Biochemist: The target is PurS, a phosphoribosylformylglycinamidine synthase subunit from an unclassified Candidatus Margulisiibacteriota organism: MIFHVKVYVSIKESVLDPQGKTVNEALHHLGYPTVSKTRIGKYITFDIDSNSQLAAEAQIKEVCEKVLTNPIIETFTYDLSADA

The starting binder is a nanobody, numbered sequentially along its chain: QVQLVESGGGVVQTGDSLMLSCTVSGHTSNIDKMGWFRQTPRKQREFVAAISGDGIIRIYGNSVKGRFTVSRDNAKNMVYLRMNSLKPEDTAVYFCAVSTFKHSLSLLEKGYDYWGQGTQVTVSS

This is the structural model for those sequences.
Amino acid sequence: MIFHVKVYVSIKESVLDPQGKTVNEALHHLGYPTVSKTRIGKYITFDIDSNSQLAAEAQIKEVCEKVLTNPIIETFTYDLSADA
Amino acid sequence: QVQLVESGGGVVQTGDSLMLSCTVSGHTSNIDKMGWFRQTPRKQREFVAAISGDGIIRIYGNSVKGRFTVSRDNAKNMVYLRMNSLKPEDTAVYFCAVSTFKHSLSLLEKGYDYWGQGTQVTVSS
């Protein structure tokens, strides 16, 4: 069974986001001074072939924790949907 | 003893958005997964969306993916369903449901222990 996965990765709220800060400063210089707290994250999509929802969740958790994110500084959530 | 009460249903037009809420009360300490199902008069209850206890995992039925978003507020014991780009085929009674088991998200009714009474959503063409 194919599961479609959309992973949303962000820097933890307590951790400085240098890329977000740089973008926010650029926005101020470009005439958008009311924009604040710009944060930059990752959006990662993939399909996974698995025998069950339980098995898919276990594999997605492992892939997200060990490969797709640095769990010291990043958090993730994901959407899961199955093909019929 | 857990009680669920849905709200936010109504009559809207094709293309509109609507947000459903579900308040969970009673013995809520063991609540884990929360979900939404819908039913039309001639069909079995269809899975719509579910969200894990920690909010990390959201699962969607094929007919609503990309249009509907599920979320929860654990401090308030609430679950929400935001429905965008509504179509006439979304017309149904929408039920919220919760599970007291710690297992993977379930697309099936049997994965949920407590059910609300439902709220009607009607989408006009």
């Amino acid at each position: 069974m194919i599961f479609h996965v959309k992973v949303y990765v962000s820097i933890k709220e307590s951790v400085l986001d240098p890329q977000g800060k740089t973008v926010n400063e650029a926005l101020h210089h470009l005439g958008y001074p009311t924009v604040s707290k710009t944060r930059i994250g990752k959006y990662i999509t993939f399909d996974i072939d698995s025998n069950s929802q339980l098995a898919a969740e276990a594999q997605i958790k492992e892939v997200c924790e060990k490969v797709l994110t640095n769990p010291i500084i990043e958090t993730f959530t994901y959407d899961l949907s199955a093909d019929a | 003893q857990v009680q669920l009460v849905e709200s936010g249903g109504g009559v809207v037009q094709t293309g509109d958005s609507l947000m459903l809420s579900c308040t969970v009360s009673g013995h809520t300490s063991n609540i884990d997964k929360m979900g939404w199902f819908r039913q039309t008069p001639r069909k079995q209850r269809e899975f719509v969306a579910a969200i894990s206890g920690d909010g990390i995992i959201r699962i969607y039925g094929n007919s609503v993916k990309g249009r509907f978003t599920v979320s929860r507020d654990n401090a308030k014991n609430m679950v929400y369903l935001r429905m965008n780009s509504l179509k006439p085929e979304d017309t149904a009674v929408y039920f919220c449901a919760v599970s007291t088991f710690k297992h993977s998200l379930s697309l099936l009714e049997k994965g949920y222990d407590y059910w609300g009474q439902g709220t009607q959503v009607t989408v006009s063409s």

Where is the site?

Structural biologist: It spans the target's helical Gln53, Leu54 and Glu57, strand residues Phe3, His4, Tyr8 and Phe76 through Ala82, and loop residues Asp83 and Ala84. The structures are computed rather than measured, as is every verdict on whether binding rises, falls or holds. Each candidate is compared with the reference, the best design so far. Initially that is the starting nanobody, which has no reliable pose.

Biochemist: What do p.Ser106Ala and p.Leu108Glu do in the nanobody's CDR3?

Structural biologist: The pair is computed to be strongly favorable and becomes the reference. A defined pose appears, with Ala106 making a backbone hydrogen bond to target Gln53. Glu108 has no steady contact, so any contribution may be indirect. The two edits' effects cannot be separated.

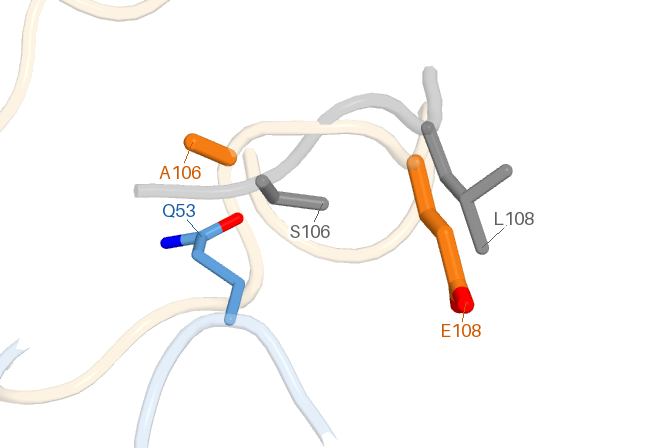
The edits p.Ser106Ala and p.Leu108Glu near Gln53, with old side chains gray, new ones orange and target residues blue. Only one of the repeated predictions is pictured each time, with dashes for its possible hydrogen bonds; only those that persist from model to model count as bonds in the text.

Biochemist: And p.Ile56Trp with p.Arg58Lys, in CDR2?

Structural biologist: That is computed to be strongly unfavorable, leaving no reliable pose. In the reference, Ile56 packs against target Phe76 and Tyr78, while Arg58 hydrogen-bonds to Thr77 and forms a salt bridge with Asp79. Their backbones pair with the target strand. Tryptophan may be too bulky, and lysine lacks arginine's spread of hydrogen-bond donors.

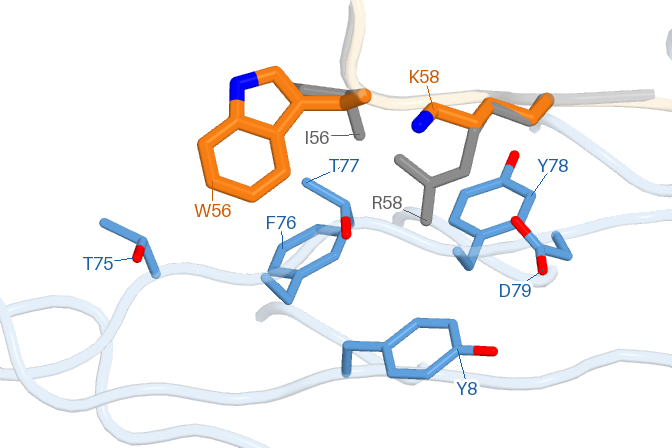
The edits p.Ile56Trp and p.Arg58Lys overlaid on the reference pose, near target Phe76 through Asp79.

Biochemist: How about p.Ile59Arg with p.Leu107Asn?

Structural biologist: They are computed to be very unfavorable, and the pose is lost. Ile59 normally rests against target Gln53 and Leu80, while Leu107 grazes Gln53. A charge beside Leu80 could be costly.

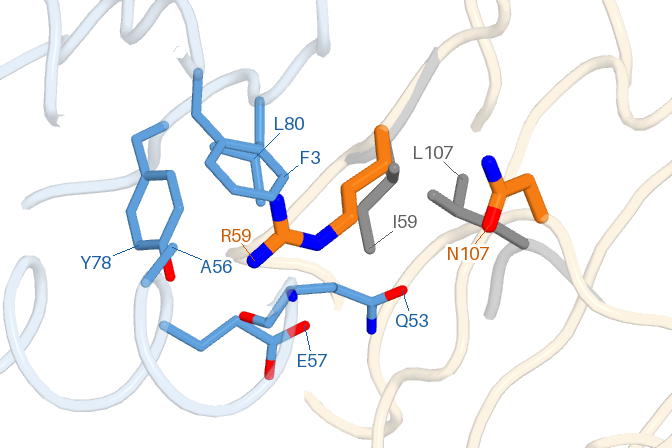
The edits p.Ile59Arg and p.Leu107Asn overlaid on the reference pose, near target Gln53 and Leu80.

Biochemist: What about p.Gly55Tyr with p.Ile56Asp?

Structural biologist: This candidate is computed to be highly unfavorable, with no dependable placement. Gly55 only brushes target Thr77, and tyrosine adds considerable bulk there. Aspartate puts a charge where isoleucine meets two aromatic rings.

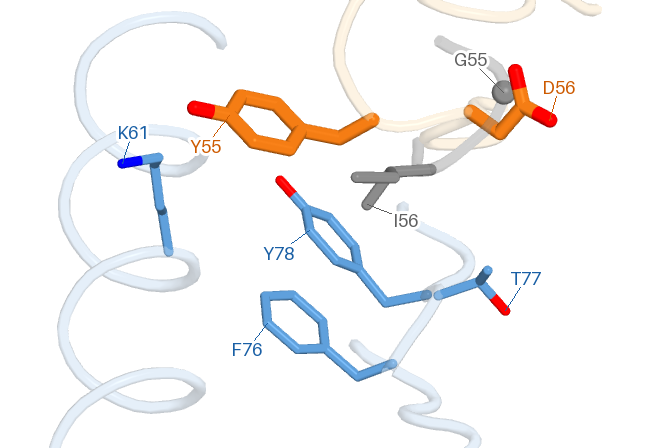
The edits p.Gly55Tyr and p.Ile56Asp overlaid on the reference pose, near target Phe76, Thr77 and Tyr78.

Biochemist: Suppose we take p.Arg58Ser and p.His103Ala.

Structural biologist: The result is computed to be strongly unfavorable, without a settled pose. Serine cannot reproduce the salt bridge to target Asp79. His103, in CDR3, only skims target Leu54, so I suspect the arginine is the greater loss.

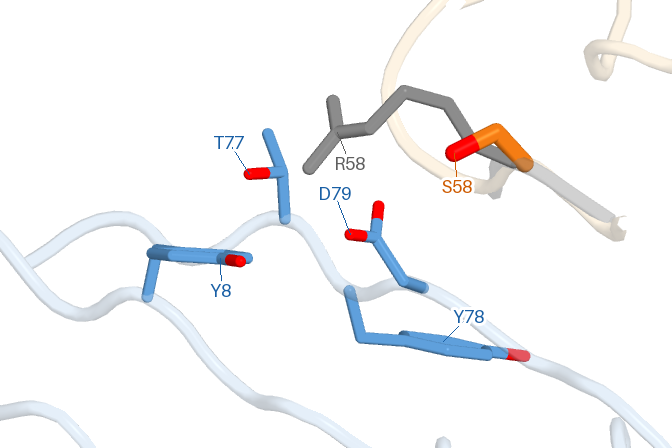
The edit p.Arg58Ser overlaid on the reference pose, near target Thr77 and Asp79.

Biochemist: And p.Ile56Thr with p.Arg58Pro?

Structural biologist: Together they are computed to be very unfavorable, and the docking becomes uncertain. Proline lacks the amide hydrogen used in strand pairing, which plausibly disrupts the backbone bonds from position 58 to target Tyr78 and Leu80. Threonine also offers less nonpolar surface than isoleucine.

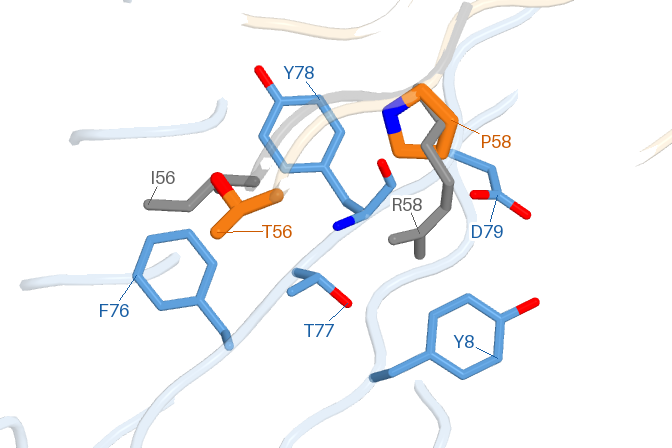
The edits p.Ile56Thr and p.Arg58Pro overlaid on the reference pose, near target Phe76 through Asp79.

Biochemist: What happens with p.Ile56Asn and p.Ala106Val?

Structural biologist: They are computed to be strongly unfavorable, with no trustworthy pose. Asparagine is a polar substitute against target Phe76 and Tyr78. Valine's branching might disturb the backbone bond from position 106 to target Gln53.

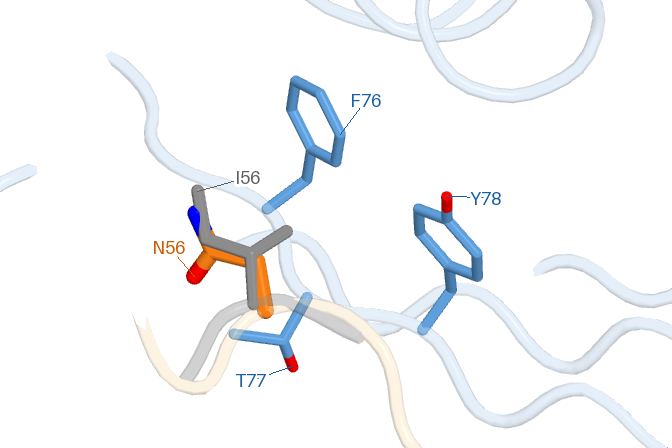
The edit p.Ile56Asn beside target Phe76, Thr77 and Tyr78.

Biochemist: How does p.Arg58Ser fare alongside p.His103Leu?

Structural biologist: It too is computed to be highly unfavorable, and the pose disappears. Leucine could suit target Leu54, yet it does not rescue the design. The shared loss of Arg58 is the simplest explanation for both serine candidates.

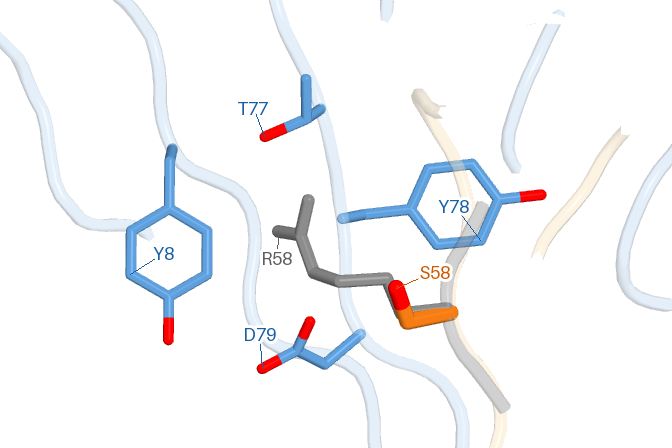
The edit p.Arg58Ser overlaid on the reference pose, near target Tyr8, Thr77 and Asp79.

Biochemist: Consider p.Gly55Arg with p.Ile56Leu.

Structural biologist: That combination is computed to be strongly unfavorable, with no stable placement. Leucine stays hydrophobic but branches differently, so shape may matter against target Phe76 and Tyr78. Alternatively, arginine may not fit beside target Thr77.

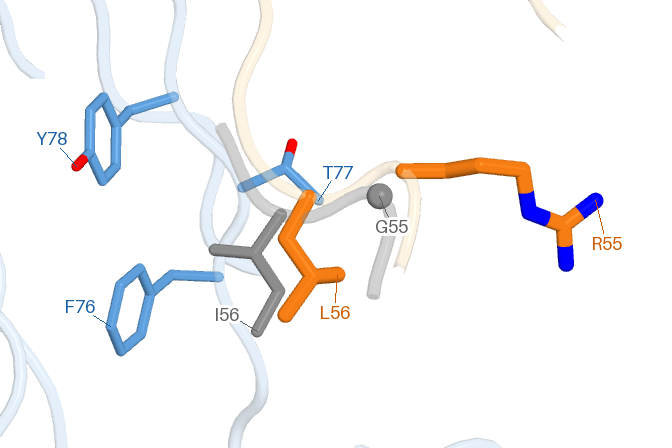
The edits p.Gly55Arg and p.Ile56Leu beside target Phe76, Thr77 and Tyr78.

Biochemist: What of p.Ile57Ser with p.His103Asp?

Structural biologist: These are computed to be roughly neutral, so neither is carried forward. The binder's Ile57 packs against target Glu57 and Tyr78, whereas serine hydrogen-bonds to both and still rests on Tyr78. Asp103 brushes target Leu54 as histidine does. Both positions seem tolerant, though opposing effects could cancel.

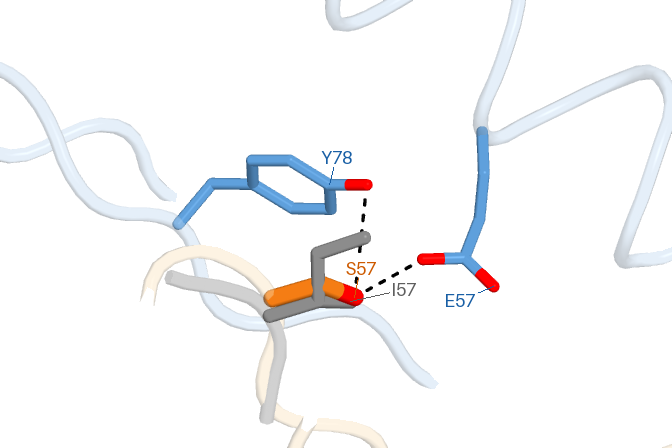
The edit p.Ile57Ser beside target Glu57 and Tyr78.

Biochemist: And p.Gly55Ser with p.Leu107Met?

Structural biologist: This pair is computed to be favorable and becomes the reference. Ser55 just grazes target Thr77, like glycine. Met107 packs against target Gln53, which leucine only brushes. Methionine's flexible chain may settle there more easily, although the edit is not isolated.

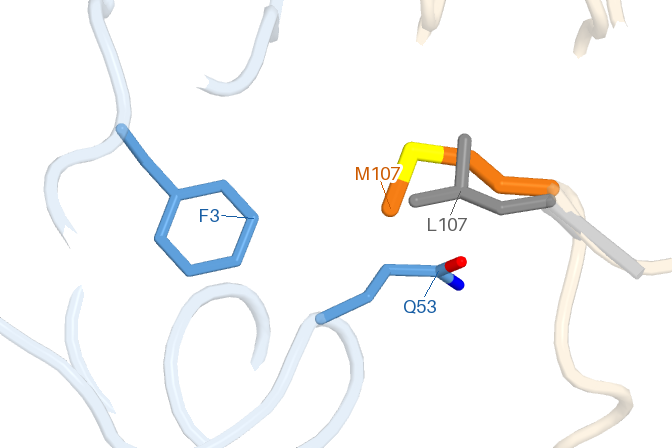
The edit p.Leu107Met beside target Phe3 and Gln53.

Biochemist: What about p.Lys33Pro in CDR1, with p.Ile56Glu?

Structural biologist: They are computed to be very unfavorable, leaving the pose unresolved. Lys33 lies lightly against target Gln53 and Glu57, and proline removes its complementary charge while constraining the backbone. Glutamate probably suits the aromatic patch at target Phe76 and Tyr78 poorly.

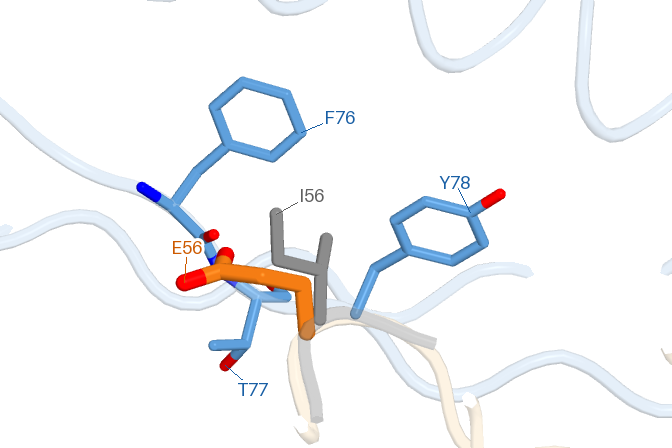
The edit p.Ile56Glu overlaid on the reference pose, near target Phe76 and Tyr78.

Biochemist: How do p.Ile56Tyr and p.Ile59Leu compare?

Structural biologist: The candidate is computed to be strongly unfavorable, with no convincing pose. Both side chains can still make nonpolar contacts, but their shapes change. The target surface at Phe76, Tyr78 and Leu80 may prefer isoleucine's compact branching, which also favors a strand conformation.

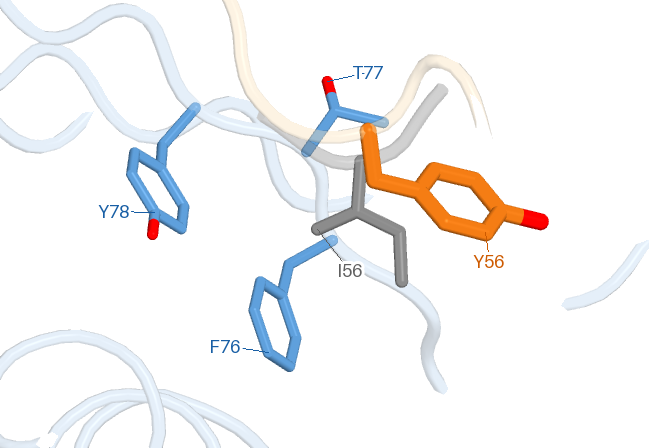
The edit p.Ile56Tyr beside target Phe76, Thr77 and Tyr78.

Biochemist: Now take p.Ser55Asp with p.Ser104Leu.

Structural biologist: That is computed to be highly unfavorable, and the placement becomes unreliable. Ser55 only brushes target Thr77, and Ser104 only skims target Gln53 and Leu54. Such light contacts do not explain so large a loss.

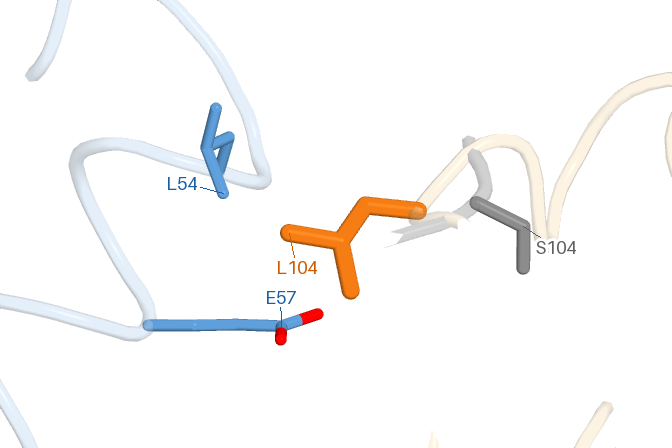
The edit p.Ser104Leu beside target Leu54 and Glu57.

Biochemist: And p.Arg58Trp with p.Leu105His?

Structural biologist: These edits are computed to be strongly unfavorable, with no reliable docking. Tryptophan cannot form the salt bridge to target Asp79, while histidine replaces a leucine that packs against target Leu54. Either could contribute.

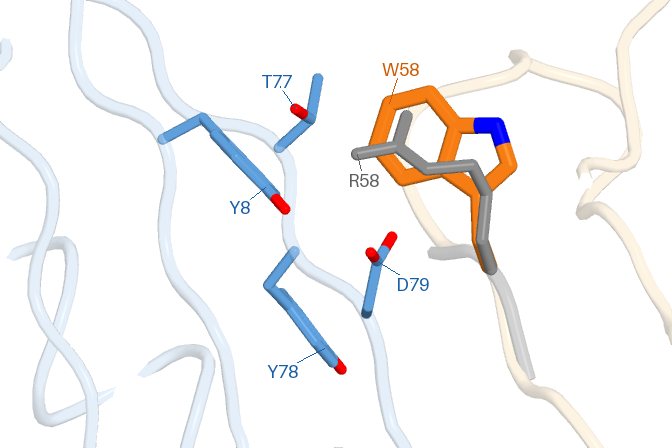
The edit p.Arg58Trp overlaid on the reference pose, near target Tyr8, Thr77 and Asp79.

Biochemist: What comes of p.Lys33Asn with p.Ser104Phe?

Structural biologist: The pair is computed to be unfavorable, though a pose survives. Asn33 loses lysine's light contacts, while Phe104 packs against target Leu54. Leu105 gives up its own packing there and gains a backbone bond to target Gln53, but Ala106 and Met107 lose their contacts with Gln53. CDR3 seems to rearrange, gaining less than it loses.

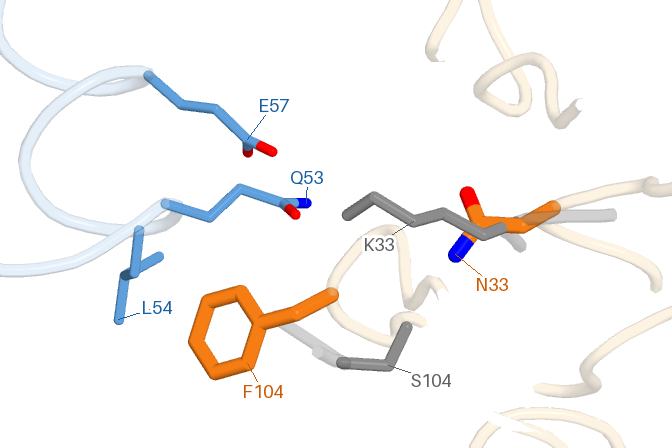
The edits p.Lys33Asn and p.Ser104Phe beside target Gln53, Leu54 and Glu57.

Biochemist: How about p.Ile57Ser with p.Leu105Glu?

Structural biologist: This candidate is computed to be favorable and becomes the reference. Ser57 again hydrogen-bonds to target Glu57 and Tyr78 and packs against Tyr78. Glu105 abandons leucine's packing on target Leu54 and merely brushes Gln53, so that packing appears dispensable. The serine edit is neutral with a different partner, so these contacts alone do not settle where the gain arises.

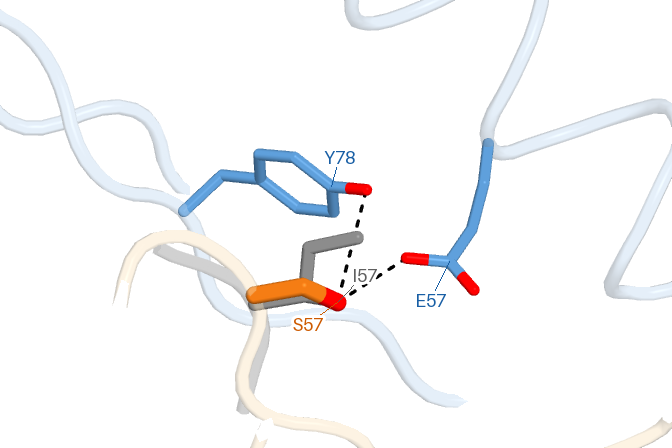
The edit p.Ile57Ser next to target Glu57 and Tyr78.

Biochemist: What about p.Ile59Glu with p.Ala106Leu?

Structural biologist: They are computed to be very unfavorable, and the pose is lost. Glutamate brings a charge to the packing against target Gln53 and Leu80. Leucine may crowd the approach of position 106 to Gln53.

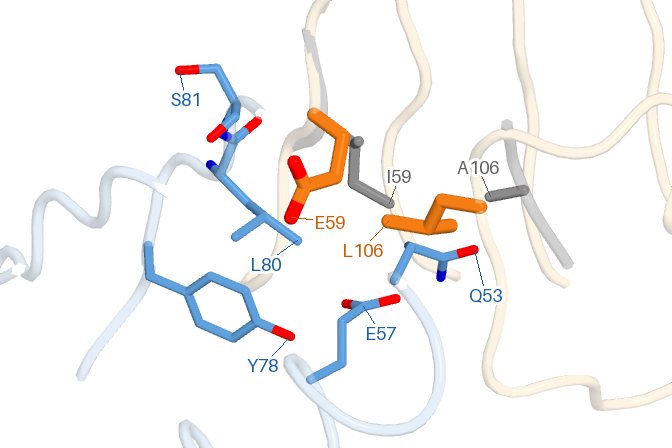
The edits p.Ile59Glu and p.Ala106Leu overlaid on the reference pose, near target Gln53, Glu57 and Leu80.

Biochemist: And p.Ile59Lys with p.Ala106His?

Structural biologist: That pairing is also computed to be strongly unfavorable, without a dependable pose. Neither charge fares well near target Leu80, but both candidates also enlarge Ala106, so the cause remains ambiguous.

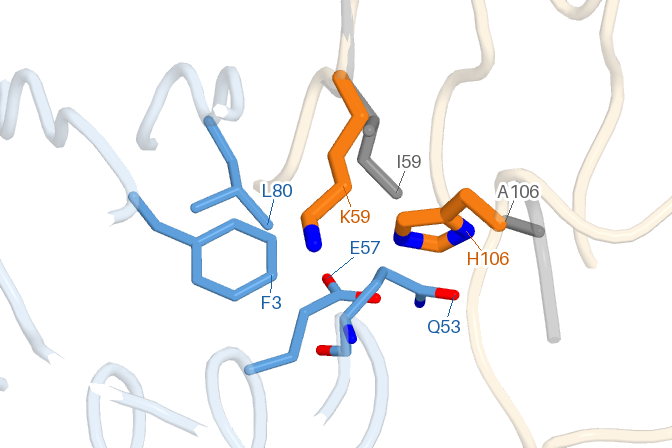
The edits p.Ile59Lys and p.Ala106His overlaid on the reference pose, near target Phe3, Gln53 and Leu80.

Biochemist: Which design is best overall?

Structural biologist: The one carrying p.Gly55Ser, p.Ile57Ser, p.Leu105Glu, p.Ser106Ala, p.Leu107Met and p.Leu108Glu. It is computed to be far more favorable than the start, with a confidently modelled interface: QVQLVESGGGVVQTGDSLMLSCTVSGHTSNIDKMGWFRQTPRKQREFVAAISGDSISRIYGNSVKGRFTVSRDNAKNMVYLRMNSLKPEDTAVYFCAVSTFKHSEAMEEKGYDYWGQGTQVTVSS

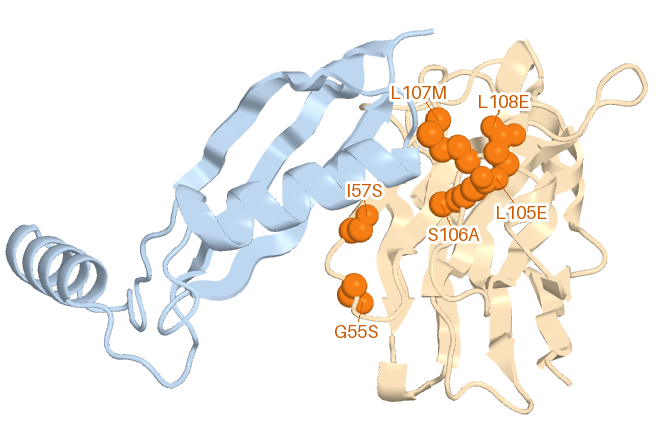
The whole final complex, with the target pale blue, the binder pale orange and side chains differing from the start as orange spheres.

Biochemist: So what does this target want from a binder?

Structural biologist: The predictions favor backbone pairing with target Tyr78 and Leu80, through binder Ile56, Arg58 and framework Tyr60. The side chains that suit this strand are isoleucine at 56 against Phe76 and Tyr78, arginine at 58 for Thr77 and Asp79, and isoleucine at 59 against Gln53 and Leu80. Framework Asn62 and Lys65 add packing on target Ala84 and Ser81.

On the target helix, Glu57 takes a hydrogen bond from binder Ser57 and, in the final model, a salt bridge from Lys33. Target Gln53 takes backbone bonds from the small Ser104 and Ala106 and packing from Met107, while Leu54 meets binder His103.

The predictions argue against replacing Ile56, Arg58 or Ile59, even conservatively, against bulk or charge at binder position 55, and against enlarging 104 or 106. Every edit comes paired with another, so these preferences are inferred from recurring patterns.